The target was an Uma2 family endonuclease from an unclassified Okeania.

Target sequence: MNSQSIKLVIEVVSSNWSDDYALKLDAYEIMGIKEYWIVDYLGLGGRKFIGYPKQPTFTVNILENGEYKSTQFKDKQLIQSSIFPELKLTVEQIFLAE

Starting nanobody (both chains numbered sequentially): DVQLVESGGGLVQPGGSLRLSCAASGRSISRDIVGWFRQAPGKEREFVVAIFLGIPLNDAVSLEGRFTISRDNAKNTVYLQINSLRPEDTAVYYCASSASSIHIFDRGGTDYDYWGQGTLVTVSS

Predicted starting complex, target first:
Amino acid sequence: MNSQSIKLVIEVVSSNWSDDYALKLDAYEIMGIKEYWIVDYLGLGGRKFIGYPKQPTFTVNILENGEYKSTQFKDKQLIQSSIFPELKLTVEQIFLAE
Amino acid sequence: DVQLVESGGGLVQPGGSLRLSCAASGRSISRDIVGWFRQAPGKEREFVVAIFLGIPLNDAVSLEGRFTISRDNAKNTVYLQINSLRPEDTAVYYCASSASSIHIFDRGGTDYDYWGQGTLVTVSS
């Protein structure tokens, strides 16, 4: 199948972080969006969403059987994505390269 | 507002290369998703490749090595390097950017807020 038909949504977290981790996650899941990335480069998300201590966090949500399976990446962890299986970048490399 | 201006198009021979530029003014696009689209005569506009925070956003077909996207934040500019040009690459190439609130990797580019005027690439036989 042509991978160009695959849908990806990326949200960069701002002061309204709760929508990104809750309402938008639910909405995109219902819409069947294959992957949803939450890019929290300042660590603004609430503790229950990005953990403690708060730090820059890259969240990849992958749709499996109608449900998102969420994985968070931090520090030197390599980001993993089903759409980009050859991606070899750590969270630090992405956030510090900018 | 941001204004995007593409350049670098032209007439090239099959097998040749071009580097397209997308220069932005008005504000920084360093945190935007910036994408390249193309539209051949009589066809719908189609997605080529995008970049976000140094991550190339392309499918497996684009990874066959002909299209490489890069960014120079100091010049507020995004580049598309096109190698091994083929007649089917003939199209008007557009760059587009999306503000950071919602970004979609889709073929129609419906979530991109700002678009350039395009630069024509013609690959002759």

All structures and binding effects described here were inferred by computation, not observed in experiments.

## Trial 1: I102T

The replacement I102T, in the binder's CDR3, improved predicted binding. Isoleucine had merely rested against the target's Glu11, whereas threonine kept that contact and added a hydrogen bond. A hydroxyl probably suited the carboxylate better than hydrocarbon did, although new contacts also appeared nearby, with the target's Ile6 and Phe84. This variant became the working design.

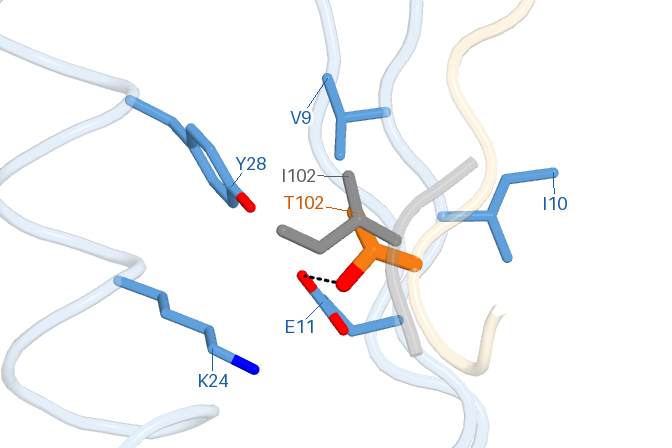
I102T, with the old side chain in gray, the new one in orange, and target residues including Glu11, Lys24 and Tyr28 in blue. Here and below, any dashes link polar atoms that lie close in one sampled model; only those that persist from model to model count as bonds in the text.

## Trial 2: S101N

With S101N, predicted binding was essentially unchanged. Serine and asparagine formed the same main-chain hydrogen bond with the target's Val12, a bond that needs no particular side chain. Asparagine also leaned against that valine, to no evident benefit, and the working design kept serine.

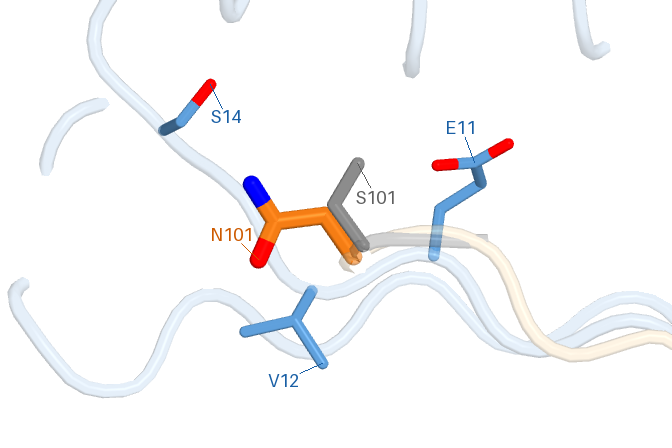
S101N beside the target's Glu11, Val12 and Ser14.

## Trial 3: G54I, S101N, F105L

Together, G54I, S101N and F105L strengthened the modelled interaction. In CDR2, glycine had only grazed the target's Leu89, but isoleucine settled against it and against Gln93, Ile94 and Ala97 of a helix. Leu105 kept the main-chain bond to the target's Leu8 while giving up Phe84.

Covering the largely nonpolar patch was a plausible source of the gain, especially as S101N alone had been neutral, but G54I was not separated from F105L. All three entered the working design.

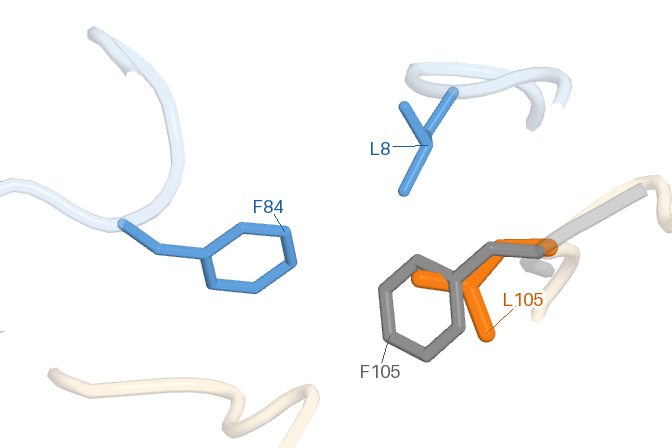
F105L with the target's Leu8 and Phe84.

## Trial 4: L57G, N58Y, I104L

Computed binding fell sharply with L57G, N58Y and I104L. The binder's Leu57 had lain against the target's Trp37 and Phe84, and glycine left only a faint touch on Phe84. Tyr58 gained a hydrogen bond to the target's Ile83 backbone, and Leu104 reached Val9 as well as Ile6. The lost hydrophobic cover at position 57 may have outweighed these additions. The set was discarded.

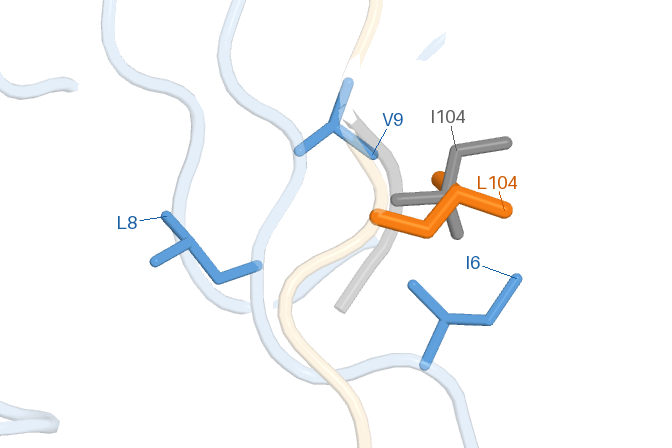
I104L near the target's Ile6, Leu8 and Val9.

## Trial 5: I55L, N101S, L105I

The combination of I55L, N101S and L105I was expected to hurt and was not kept. The binder's Ile55 had nestled among the target's Trp37, Phe58, Leu87, Leu89 and Ile94; leucine, branched farther from the backbone, missed Trp37. Ser101 and Ile105 preserved their main-chain bonds, with Ile105 adding one to the target's Lys7, so a poorer fit at position 55 seemed the likeliest cause.

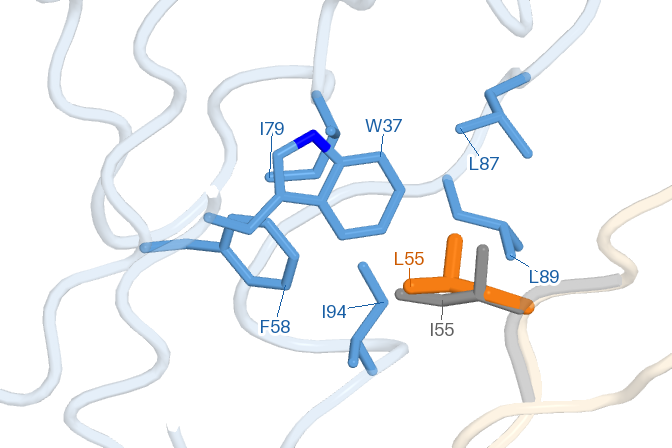
I55L among target residues including Trp37, Phe58, Leu87, Leu89 and Ile94.

## Trial 6: I33L, S100G, R107P

I33L, S100G and R107P were jointly computed to be favorable, and all joined the working design. The contacts did not explain why. Position 33 in CDR1 and position 100 in CDR3 had no lasting hold on the target before or after, and proline, like arginine, only brushed the target's Ser5. Glycine and proline alter the conformations open to a loop, so an effect on CDR3 shape was conceivable.

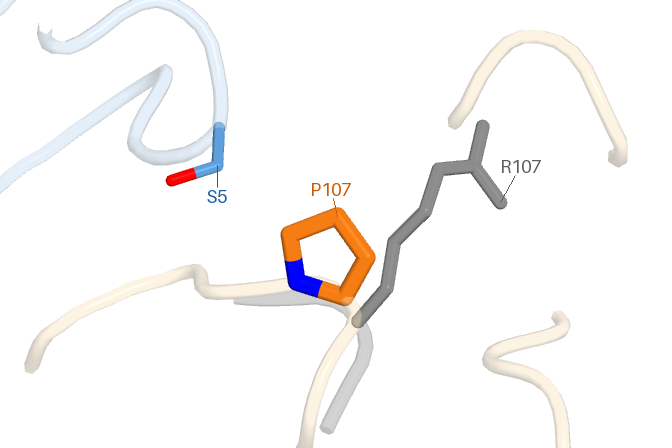
R107P beside the target's Ser5.

## Trial 7: N58Q, D106E, P107R

N58Q, D106E and P107R made no appreciable difference to predicted binding. The longer Glu106 reached the target's Ile6, while Gln58 and Arg107 stayed at the fringes of its Phe84 and Ser5. Restoring arginine without a net penalty suggested that Pro107 was not essential. The working design stayed as it was.

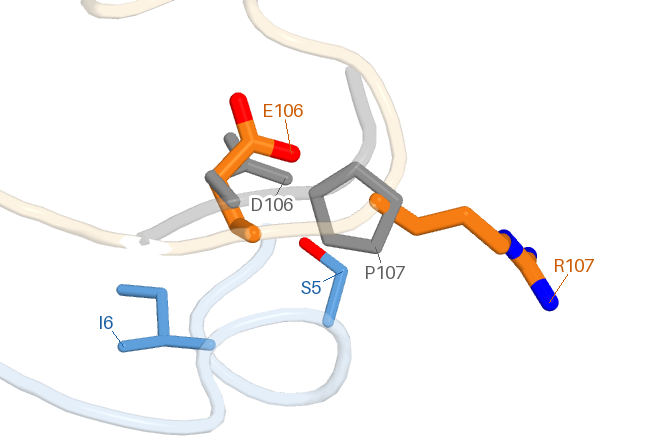
P107R and D106E near the target's Ser5 and Ile6.

## Trial 8: F52L, L57Y, D59Y

The modelled interaction became much weaker with F52L, L57Y and D59Y, all in CDR2. Phe52 had spanned the target's Ile10, Val12 and Val39, but the smaller leucine reached only Ile10. Tyr57 lost the target's Leu8 and Trp37, and Tyr59 gave up aspartate's salt bridge with Lys7. With both nonpolar contact and a charge pair gone, no single replacement could be blamed. None was retained.

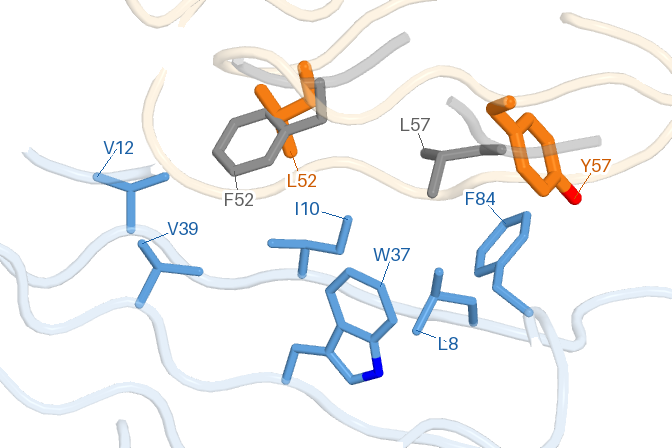
L57Y and F52L with the target's Leu8, Ile10, Val12, Trp37, Val39 and Phe84.

## Trial 9: I54L, L57I, N58Y

Predicted binding was reduced by I54L, L57I and N58Y, which were set aside. Leu54 retained only the target's Ala97, Ile57 retained only Phe84, and Tyr58 hardly engaged. The binder's Ile55 also slipped from the target's Leu89. Because leucine and isoleucine are isomers, the lost contacts suggested that shape mattered here as well as hydrophobicity.

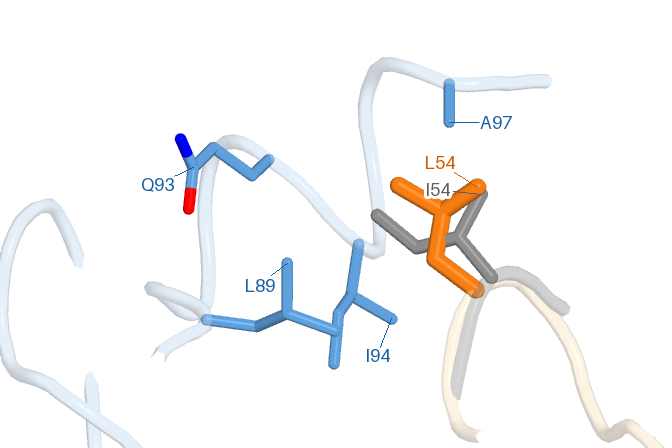
I54L against the target's Leu89, Gln93, Ile94 and Ala97.

## Trial 10: I54R, N101S, D111G

Computed binding held about level with I54R, N101S and D111G. Arg54 lost the target's Leu89 and Ala97 but still lay against Ile94, hydrogen-bonded to the Gln93 backbone and paired with Glu98. The binder's Arg31 lost its own salt bridge to Glu98, so the new interactions may have amounted to an even trade. Ser101 kept its main-chain bond, and position 111 remained disengaged. Nothing was carried forward.

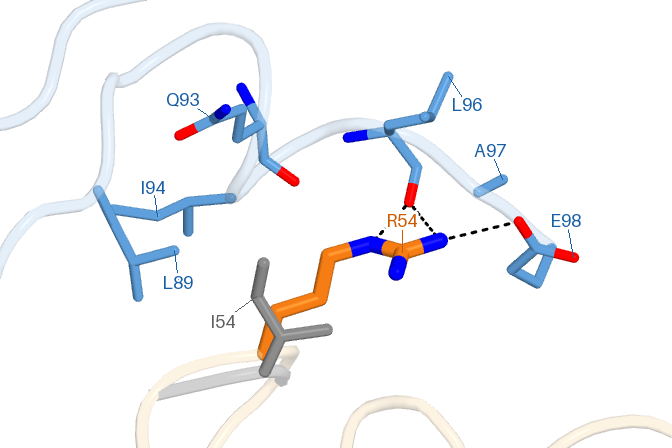
I54R with target residues including Gln93, Ile94 and Glu98.

## Trial 11: F52L, N101Y, L105I

F52L, N101Y and L105I proved unfavorable in the computation and were dropped. Leu52 again failed to reach the target's Val12 and Val39. Tyr101 extended to the target's Ser14 and Ile105 bonded to the Lys7 backbone, without rescuing the variant. The repeated loss hinted that this flat stretch of strands preferred a broad ring at position 52.

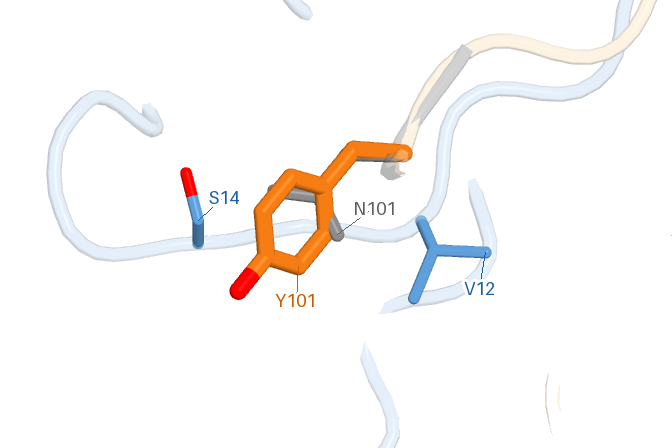
N101Y beside the target's Val12 and Ser14.

## Trial 12: L53I, I54M, L105T

Computed binding went down with L53I, I54M and L105T, so the working design stood. Ile53 touched the target's Ile94 as leucine had, and Thr105 added a hydrogen bond to the Leu8 backbone. The clearest loss was at position 54, where the flexible methionine met only the target's Ala97 and may have covered the helix less well.

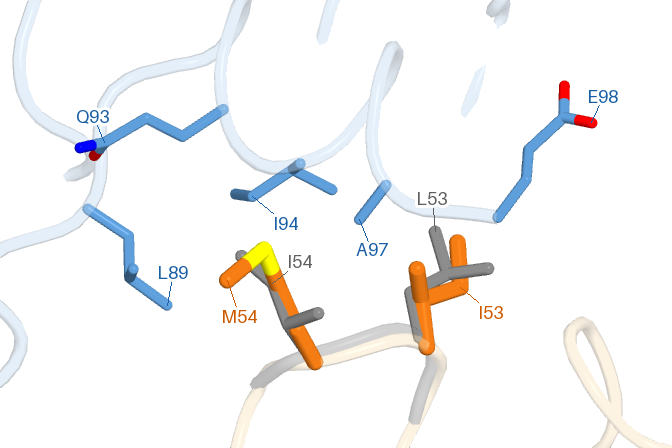
I54M and L53I near the target's Leu89, Gln93, Ile94, Ala97 and Glu98.

## Trial 13: L57F, L105A, P107R

The modelled interaction weakened with L57F, L105A and P107R, and they were not adopted. Phe57 kept leucine's partners and added the target's Ile10, Ala105 still bonded to and touched Leu8, and Arg107 left Ser5. The contacts explained little, though the binder's Ile55 lost the target's Leu89. The ring might have displaced CDR2, or alanine might have buried too little surface.

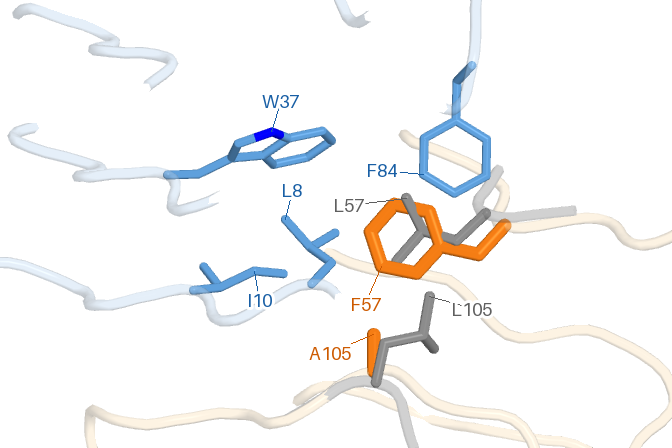
L57F and L105A with the target's Leu8, Ile10, Trp37 and Phe84.

## Trial 14: I54Y, P56Y, N101Q

Introducing I54Y, P56Y and N101Q was expected to hurt binding. Tyr54 contacted only the target's Ala97, Tyr56 abandoned proline's contact with Leu87, and the intervening Ile55 lost Leu89. Gln101 kept just the main-chain bond to the target's Val12. The bulky rings perhaps prevented CDR2 from seating closely, and the variant was discarded.

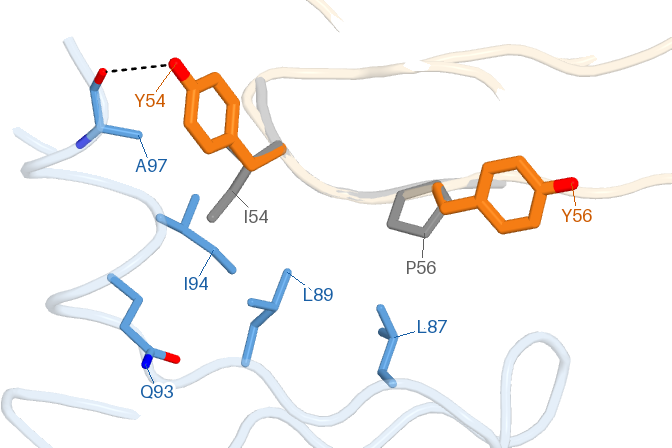
I54Y and P56Y near the target's Leu87, Leu89, Gln93, Ile94 and Ala97.

## Trial 15: F52Y, I54M, L57F

F52Y, I54M and L57F greatly reduced predicted binding and were left behind. Tyr52 lost the target's Val12 and Val39 despite keeping a ring, perhaps because its hydroxyl was unwelcome on that nonpolar surface. Met54 missed the target's Gln93 and Ile94. Phe57 preserved leucine's contacts, but the binder's Ile55 again lost the target's Leu89.

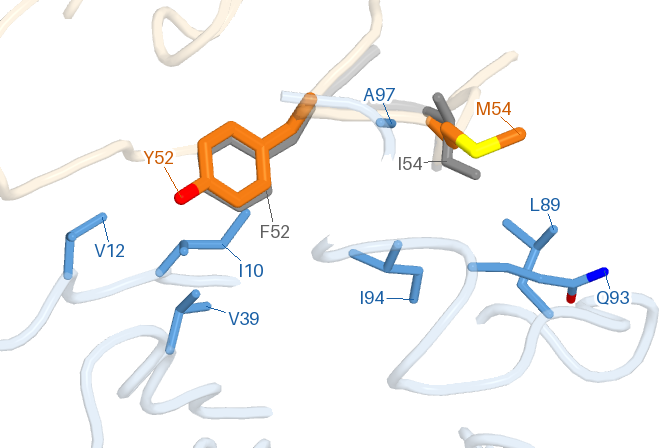
I54M and F52Y with target residues including Ile10, Val12, Val39, Leu89 and Ala97.

## Trial 16: N58Y, N101Y, T102V

With N58Y, N101Y and T102V, computed binding declined. Valine resembles threonine in shape but lacks the hydroxyl, and the hydrogen bond to the target's Glu11 disappeared. Tyr58 only skimmed the target's Phe84, and Tyr101 added Ser14. The result agreed with the first trial in favoring a polar group at position 102, although the tyrosines could have contributed. The working design was retained.

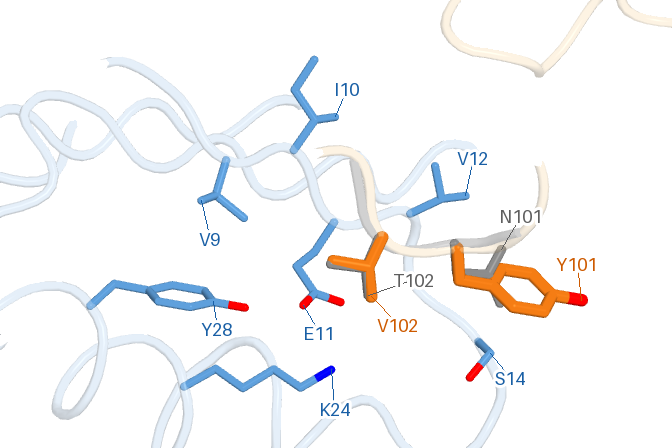
N101Y and T102V near target residues including Glu11, Val12 and Ser14.

## Trial 17: R31Q, I54V, D59E

R31Q, I54V and D59E left the modelled interaction about as strong as before. Gln31 exchanged arginine's salt bridge with the target's Glu98 for a hydrogen bond and lost Tyr41. Val54, branched like isoleucine, lost the target's Leu89 and Gln93 but held Ile94 and Ala97, while Glu59 maintained the charge pair with Lys7. These partial matches apparently sufficed, but they were not adopted.

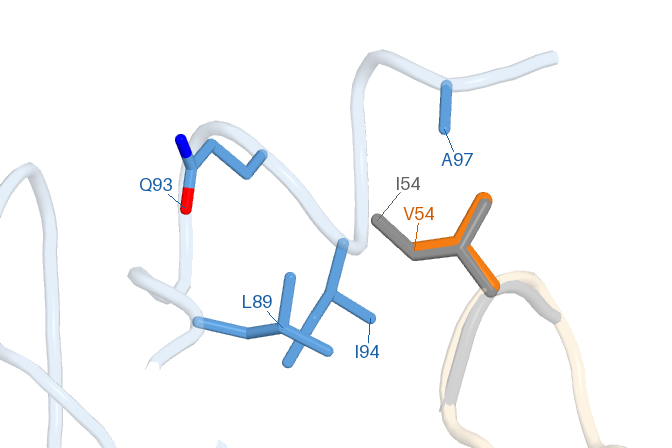
I54V against the target's Leu89, Gln93, Ile94 and Ala97.

## Trial 18: T110S

On its own, T110S was computed to be neutral. Threonine had no persistent target contact, and serine came only marginally within reach of the target's Met1. The missing methyl group probably mattered little so far toward the edge of the interface, and threonine stayed.

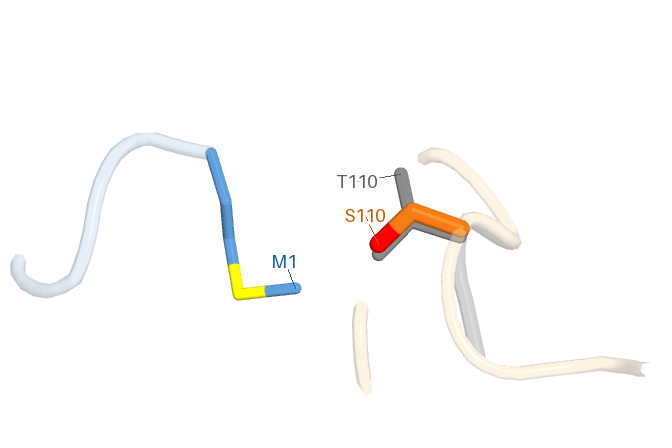
T110S near the target's Met1.

## Trial 19: N58R, L105I, P107K

Predicted binding was about the same after N58R, L105I and P107K. Arg58 formed a salt bridge with the target's Glu86, Ile105 added the Lys7 backbone and Ile10 to its partners, and Lys107 scarcely touched Ser5. The extra contacts brought no net gain, perhaps partly because exposed charges already interact well with water. The working design was unchanged.

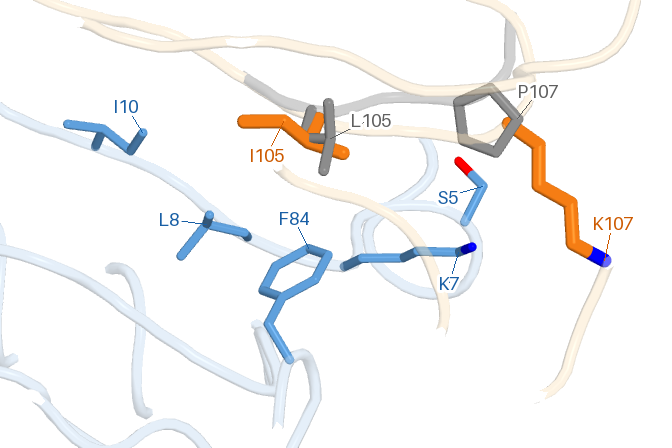
L105I and P107K with the target's Ser5, Lys7, Leu8, Ile10 and Phe84.

## What the predictions favored

The best design overall came from trial 6 and carried I33L, G54I, S100G, S101N, I102T, F105L and R107P. Its predicted binding was far better than that of the starting nanobody, and its interface was modelled with confidence.

Final sequence: DVQLVESGGGLVQPGGSLRLSCAASGRSISRDLVGWFRQAPGKEREFVVAIFLIIPLNDAVSLEGRFTISRDNAKNTVYLQINSLRPEDTAVYYCASSAGNTHILDPGGTDYDYWGQGTLVTVSS

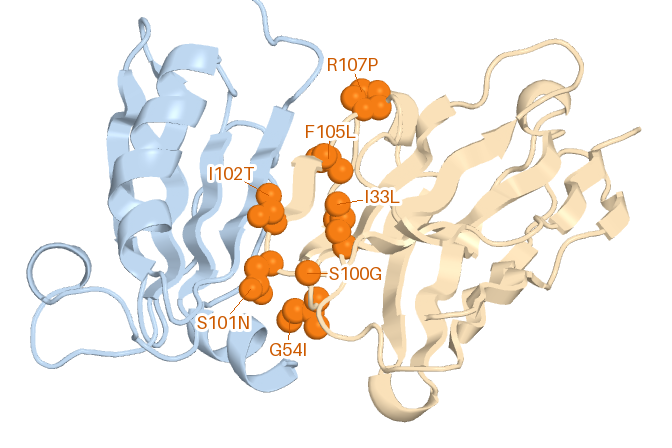
The whole final complex, with the target in pale blue, the binder in pale orange and side chains differing from the start as orange spheres.

The predictions favored a CDR3 running alongside a target strand, with binder positions 101, 103 and 105 making main-chain bonds to Val12, Ile10 and Leu8. Serine or asparagine served at 101, and leucine, or possibly isoleucine, at 105. The best-isolated preference was for threonine at 102, offering a hydroxyl to the target's Glu11.

They also favored a closely fitted, nonpolar CDR2: Phe52 over the target's Ile10, Val12 and Val39; Ile55 and Pro56 near its Leu87; and Leu57 against its Leu8, Trp37 and Phe84. At position 54, isoleucine, valine and arginine all reached the target's Ile94 and appeared acceptable, whereas leucine, methionine and tyrosine missed it and occurred only in weaker predictions. At the rim, an acidic residue at 59 complemented the target's Lys7, and arginine or glutamine at 31 met its Glu98.

Although these CDR2 preferences came from combined replacements, the predictions argued against replacing Phe52 or Leu57, crowding that loop with new rings, or drawing Ile55 away from the target's Leu89. Extra contacts at peripheral binder positions such as 58 and 106 offered no evident computed gain.